Engineer: This site on a Limosilactobacillus fermentum transposase mixes tyrosine rings and small hydrophobic side chains with acidic ones. How does a nanobody cover the greasy parts without leaving charges stranded away from water?

The target sequence, possibly a single domain, is: RFHIVSMLTQAFNQVRVAVMKQFDPNTREYRALKNSWRLYLLKSTSLNYTKEYYDRHLRQKVTMAERVGIGLDLDPQLAAGYELLQGAMTAL

The starting nanobody is: EVQLVESGGGLVQTGDSLRLSCAASGSISGLLLMAWFRQAPGKQRELVARVFYSGRTKYADFAKVRFTISRDTAKQTVYLQMSSLRPEDTAVYYCAVRDLLRTYWGQGTQVTVSS

Analyst: The structures and binding effects here all come from computation, not measurement. Numbering runs sequentially along each chain, without an antibody scheme. The binder's CDR1 loop lies against target Tyr49, CDR2 faces target Glu52 and Glu66, and CDR3 reaches the helices bearing target Val68, Asp73 and Tyr82.

Engineer: Does p.Leu101Tyr, in CDR3, make a stronger or weaker binder?

Analyst: Far weaker, by prediction. Leu101 rests against target Tyr82 and Glu83, whereas the variant has no reliable binding pose. The larger ring or its hydroxyl may be hard to accommodate.

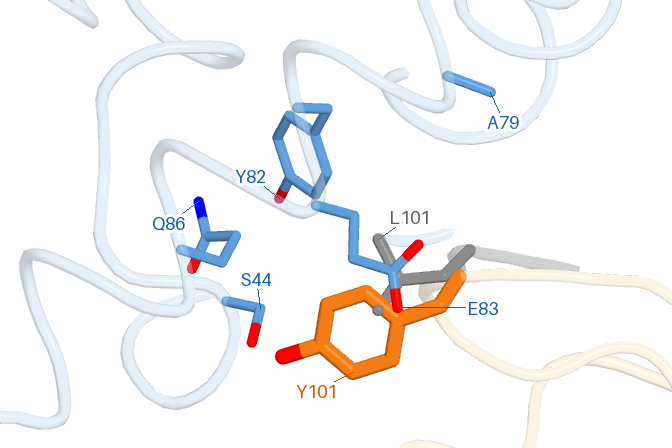
p.Leu101Tyr is overlaid on the earlier pose near target Tyr82, Glu83 and Gln86, with the old side chain gray, the new orange and target residues blue. Throughout, dashed lines are the polar contacts of just the one model drawn; some don't hold up in repeat predictions, and the text doesn't count them.

Engineer: Does binding get better or worse with p.Leu31Arg, in CDR1?

Analyst: Worse, the prediction says. Leu31 only grazes target Tyr49, and the arginine variant cannot be placed confidently, so the contacts leave this unexplained.

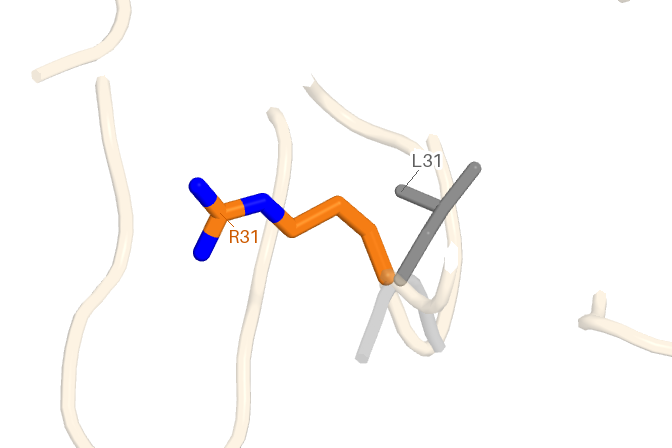
p.Leu31Arg is overlaid on the earlier pose, with no target residue close enough to draw.

Engineer: Does neighboring p.Leu32Tyr loosen the hold?

Analyst: No, the modelled hold is about the same. Tyrosine keeps target Tyr49 and trades Ala65 for Glu66 and Gly69. Binder Ser54 gains a hydrogen bond to target Glu66 and binder Leu101 reaches target Gln86, but binder Arg56 loses its salt bridge to target Glu52. These shifts may cancel, and the starting design stays.

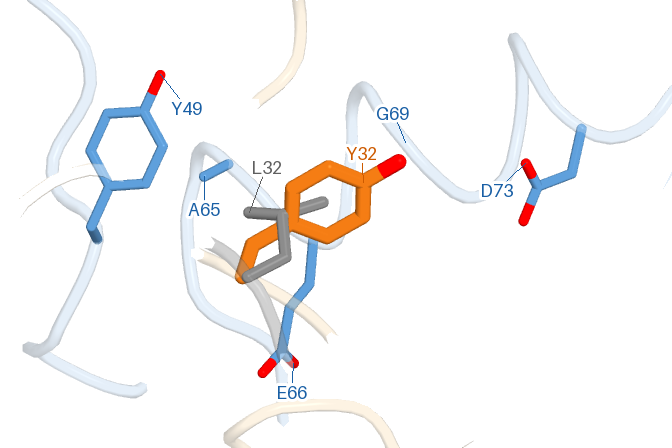
p.Leu32Tyr is shown with target Tyr49, Ala65, Glu66 and Gly69.

Engineer: Is p.Gly30Asn/p.Leu33Phe, both in CDR1, a stronger or weaker candidate?

Analyst: Stronger, as computed, and it becomes the best design so far. Gly30 hardly reaches target Tyr49, while Asn30 lies against it and forms a hydrogen bond. Binder position 33 has no steady target contact before or after. That points toward the asparagine amide, though neither substitution is tested alone.

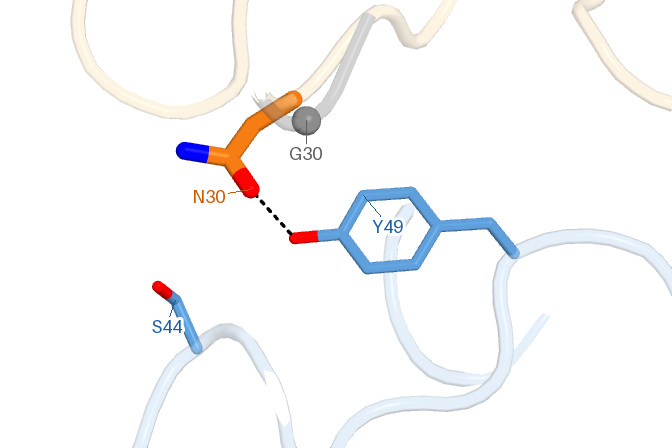
p.Gly30Asn is shown with target Ser44 and Tyr49.

Engineer: On that background, is binding better or worse with p.Leu32Phe?

Analyst: Far worse, by prediction. Leu32 here touches target Tyr49, Ala65 and Glu66; phenylalanine leaves the pose uncertain. Ring size alone cannot explain this, since tyrosine is tolerated in the starting design. The missing hydroxyl or the altered loop neighbors might matter.

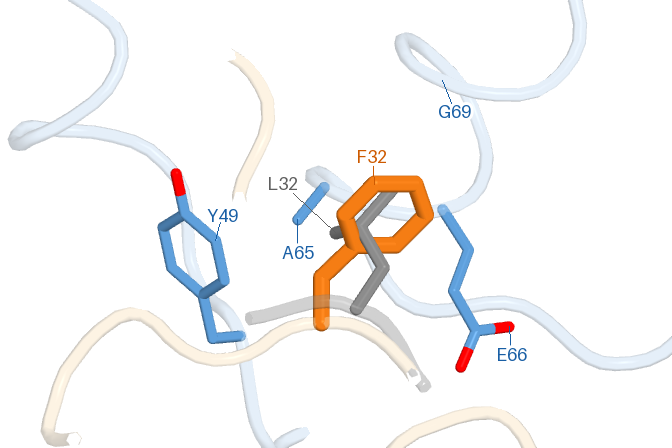
p.Leu32Phe is shown with target Tyr49, Ala65 and Glu66.

Engineer: Does p.Leu100Ile, in CDR3, reduce the hold?

Analyst: No, the predicted hold becomes much firmer, and Ile100 is carried forward. Both isomers contact target Ser44, Val68 and Tyr82. Binder Leu101 gains target Gln86, while binder Leu32 and Ser54 lose target Glu66 and Thr50, respectively. Branching nearer the backbone may seat the loop better, but the contacts hardly explain so large a gain.

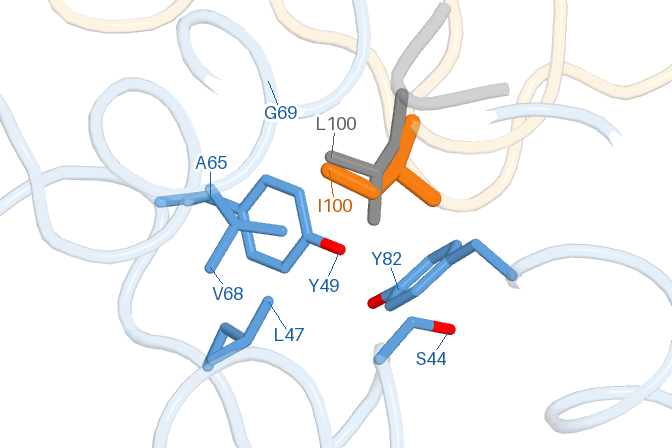
p.Leu100Ile is shown with target Ser44, Val68 and Tyr82.

Engineer: Is the candidate stronger or weaker with p.Leu101Phe?

Analyst: Stronger, as modelled, making it the best design so far. Phe101 keeps leucine's target partners, Tyr82, Glu83 and Gln86. Binder Ser54 regains target Thr50, and binder Ile100 loses target Ser44. A flat ring may cover this helix more fully. That suggests tyrosine's difficulty here is its hydroxyl, although the backgrounds differ.

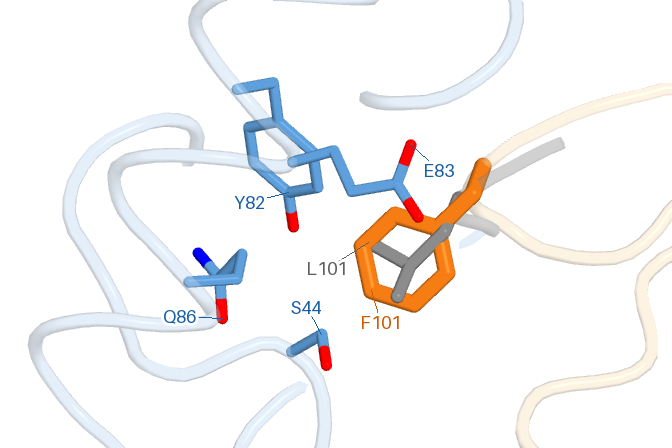
p.Leu101Phe is shown with target Tyr82, Glu83 and Gln86.

Engineer: Back in CDR1, does binding improve or decline with p.Leu32Gly?

Analyst: It is predicted to decline steeply. Leucine's contacts with target Tyr49 and Ala65 give way to an unsettled pose. Glycine removes the hydrophobic side chain and probably makes CDR1 floppier.

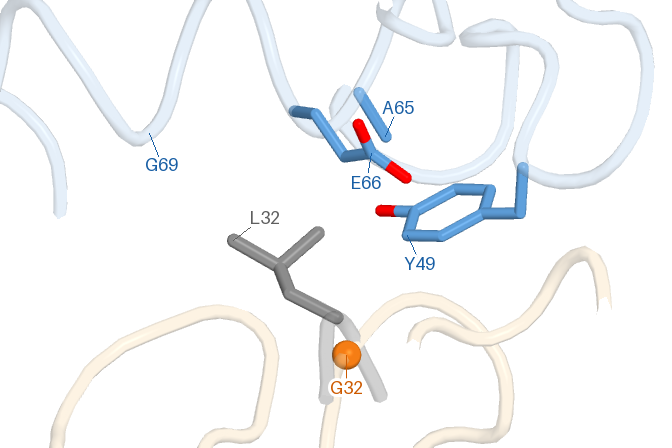
p.Leu32Gly is overlaid on the earlier pose near target Tyr49 and Ala65.

Engineer: Does p.Asn30Tyr/p.Leu32Trp weaken the hold?

Analyst: Yes, the computed hold drops sharply. Asn30 hydrogen-bonds to target Tyr49, with Leu32 nestled against Tyr49 and Ala65, but the variant yields no dependable pose. Two large rings may crowd this surface; neither can be blamed individually.

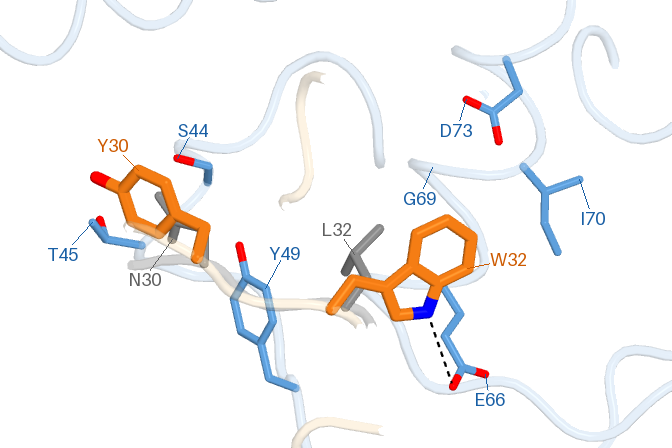
p.Asn30Tyr/p.Leu32Trp is shown with target Ser44, Tyr49, Glu66 and Gly69.

Engineer: Is p.Leu32Val/p.Phe52Arg, spanning CDR1 and CDR2, stronger or weaker?

Analyst: Much weaker, by prediction. Val32 keeps target Tyr49 but swaps Ala65 for Glu66. Where binder Phe52 leans on target Glu66, Arg52 forms salt bridges with target Glu52 and Glu66 and a hydrogen bond to the Lys61 backbone. Binder Ile100 gains contacts too, but binder Ser54 and Arg56 lose target Glu52 and Lys61, respectively. The new arginine may compete with its neighbors, or valine may fit poorly.

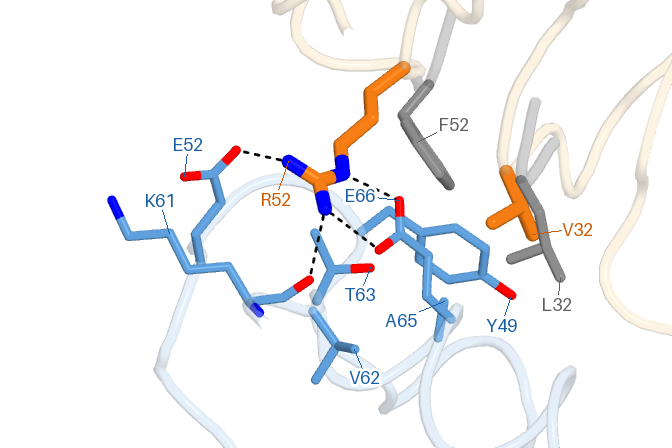
p.Leu32Val/p.Phe52Arg is shown with target Tyr49, Glu52, Lys61 and Glu66.

Engineer: Is binding better or worse with p.Asn30Val/p.Tyr53Ser, in the same two loops?

Analyst: Far worse, as computed. Val30 touches target Tyr49 without asparagine's hydrogen bond. Ser53 gives up tyrosine's packing against target Tyr49 and Thr50, merely brushing Glu66. Binder Arg98 also loses its hydrogen bond to the target Gly69 backbone. Together, the substitutions probably leave target Tyr49 less well enclosed.

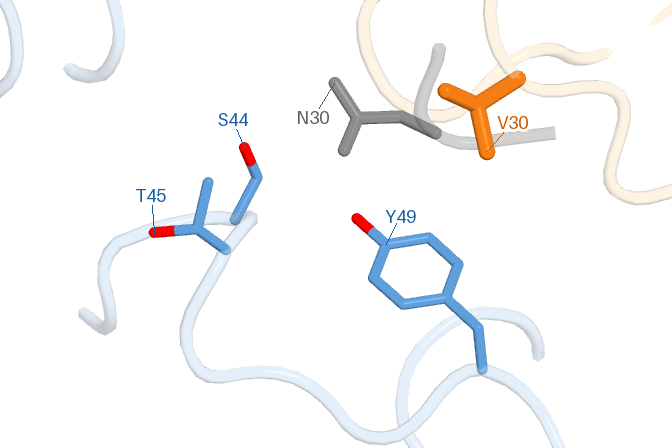
p.Asn30Val is shown with target Ser44, Thr45 and Tyr49.

Engineer: Does p.Ser54Ala, in CDR2, reduce the hold?

Analyst: No, the expected hold is essentially unchanged, and serine stays. Alanine still meets target Thr50 and Glu52 but cannot make serine's hydrogen bond to Glu52, suggesting that bond adds little.

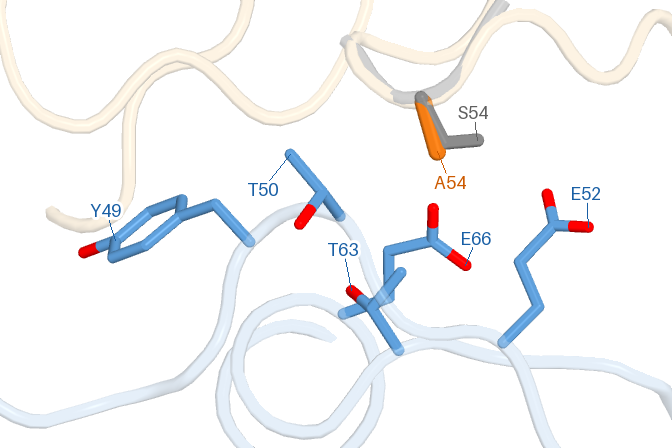
p.Ser54Ala is shown with target Thr50 and Glu52.

Engineer: Would p.Ile100Val be stronger or weaker?

Analyst: Weaker, the prediction indicates. Valine retains target Tyr82 but loses Val68, although binder Leu32 picks up target Glu66. Valine branches like isoleucine but is one carbon shorter, so reach seems to matter alongside shape.

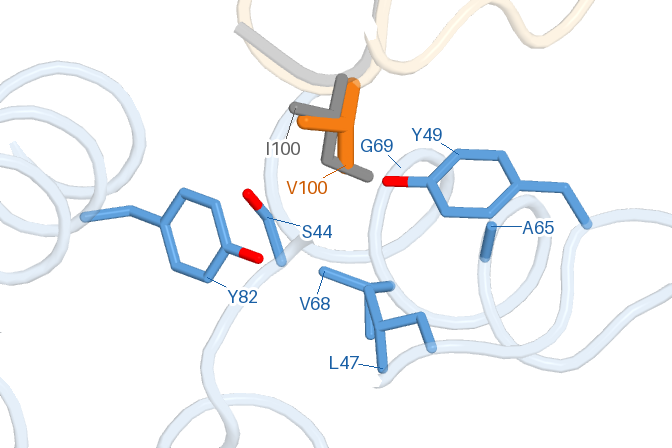
p.Ile100Val is shown with target Val68 and Tyr82.

Engineer: Does binding improve or worsen with p.Arg98Asn, in CDR3?

Analyst: It is predicted to worsen greatly. Arg98 forms a salt bridge with target Asp73 and a hydrogen bond to the Gly69 backbone; short, neutral asparagine makes no lasting contact. Binder Asn30 and Leu32 also lose target Tyr49, while binder Leu32 and Ser54 gain target Glu66. The arginine may therefore help position the whole nanobody.

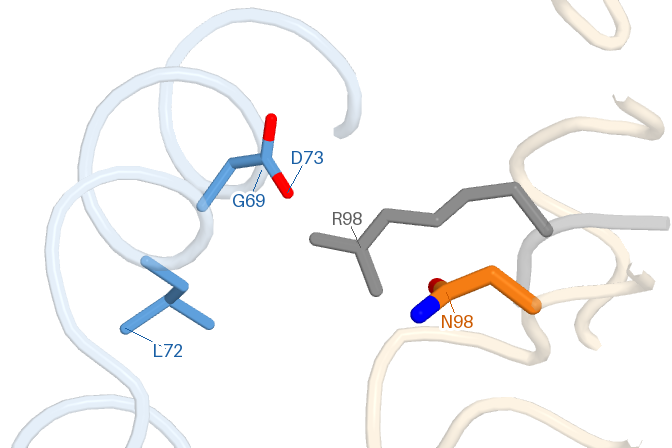
p.Arg98Asn is shown with target Gly69, Leu72 and Asp73.

Engineer: Does p.Arg102Leu, further along CDR3, loosen the hold?

Analyst: Yes, the modelled hold is reduced. Arg102 has a salt bridge to target Glu83, whereas leucine finds no steady partner. Binder Ile100 regains target Ser44, apparently too little to replace the charge pair.

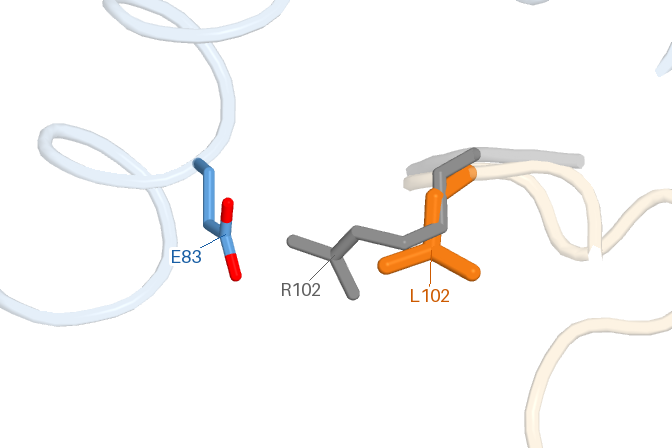
p.Arg102Leu is shown with target Glu83.

Engineer: Is p.Arg56Asn, in CDR2, a stronger or weaker candidate?

Analyst: Far weaker, as computed. Arg56 pairs its charge with target Glu52 and Glu66 and lies against Lys61. Asparagine offers only a hydrogen bond to target Glu52, which binder Ser54 no longer contacts. A neutral amide seems a poor match for two carboxylates.

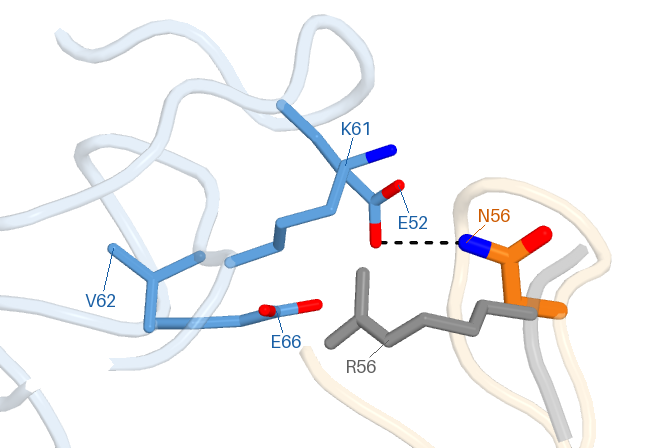
p.Arg56Asn is shown with target Glu52, Lys61 and Glu66.

Engineer: Is binding better or worse with p.Ser54Tyr?

Analyst: Far worse, by prediction. Tyrosine preserves serine's contacts with target Thr50 and Glu52, hydrogen bond included, and adds Thr63. Binder Ile100 gains target Ser44 and Ala65, while binder Arg56 loses target Lys61. The ring may disturb that arginine, but the contacts do not clearly explain the drop.

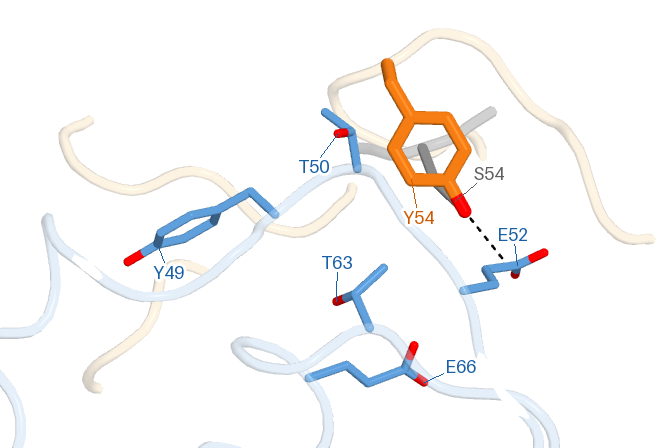
p.Ser54Tyr is shown with target Thr50, Glu52 and Thr63.

Engineer: Which design is best overall?

Analyst: The one carrying p.Gly30Asn/p.Leu33Phe/p.Leu100Ile/p.Leu101Phe. It is predicted to bind far better than the start, with a confidently modelled interface.

Its sequence is: EVQLVESGGGLVQTGDSLRLSCAASGSISNLLFMAWFRQAPGKQRELVARVFYSGRTKYADFAKVRFTISRDTAKQTVYLQMSSLRPEDTAVYYCAVRDIFRTYWGQGTQVTVSS

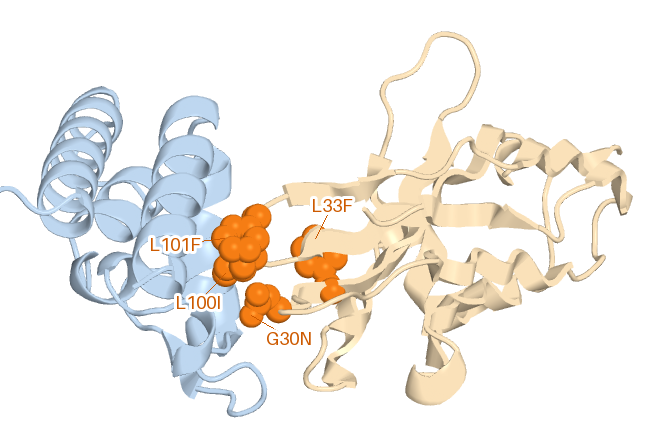
The final complex shows the target in pale blue and the binder in pale orange, with side chains that differ from the start as orange spheres.

Engineer: What does this target want from a binder?

Analyst: The predictions favor closely fitted hydrophobic packing flanked by long, positive side chains. Binder Arg56 pairs with target Glu52 and Glu66, and binder Arg98 with target Asp73; binder Arg102 makes a smaller contribution at target Glu83. Against target Val68 and Tyr82, binder position 100 prefers isoleucine to leucine or valine, with a nonpolar phenylalanine ring beside it at 101.

Around target Tyr49, the favored binder set is a hydrogen-bonding Asn30, a medium-sized hydrophobic Leu32 and an aromatic Tyr53, though the evidence at 30 and 53 comes from paired substitutions. Binder position 54 suits a small residue, serine or alanine.

In the binder, the predictions discourage neutral replacements for those three arginines, arginine at 31, glycine or phenylalanine at 32, and tyrosine at 54 or 101. They also caution against adding contacts in CDR2 at the expense of those its residues already make.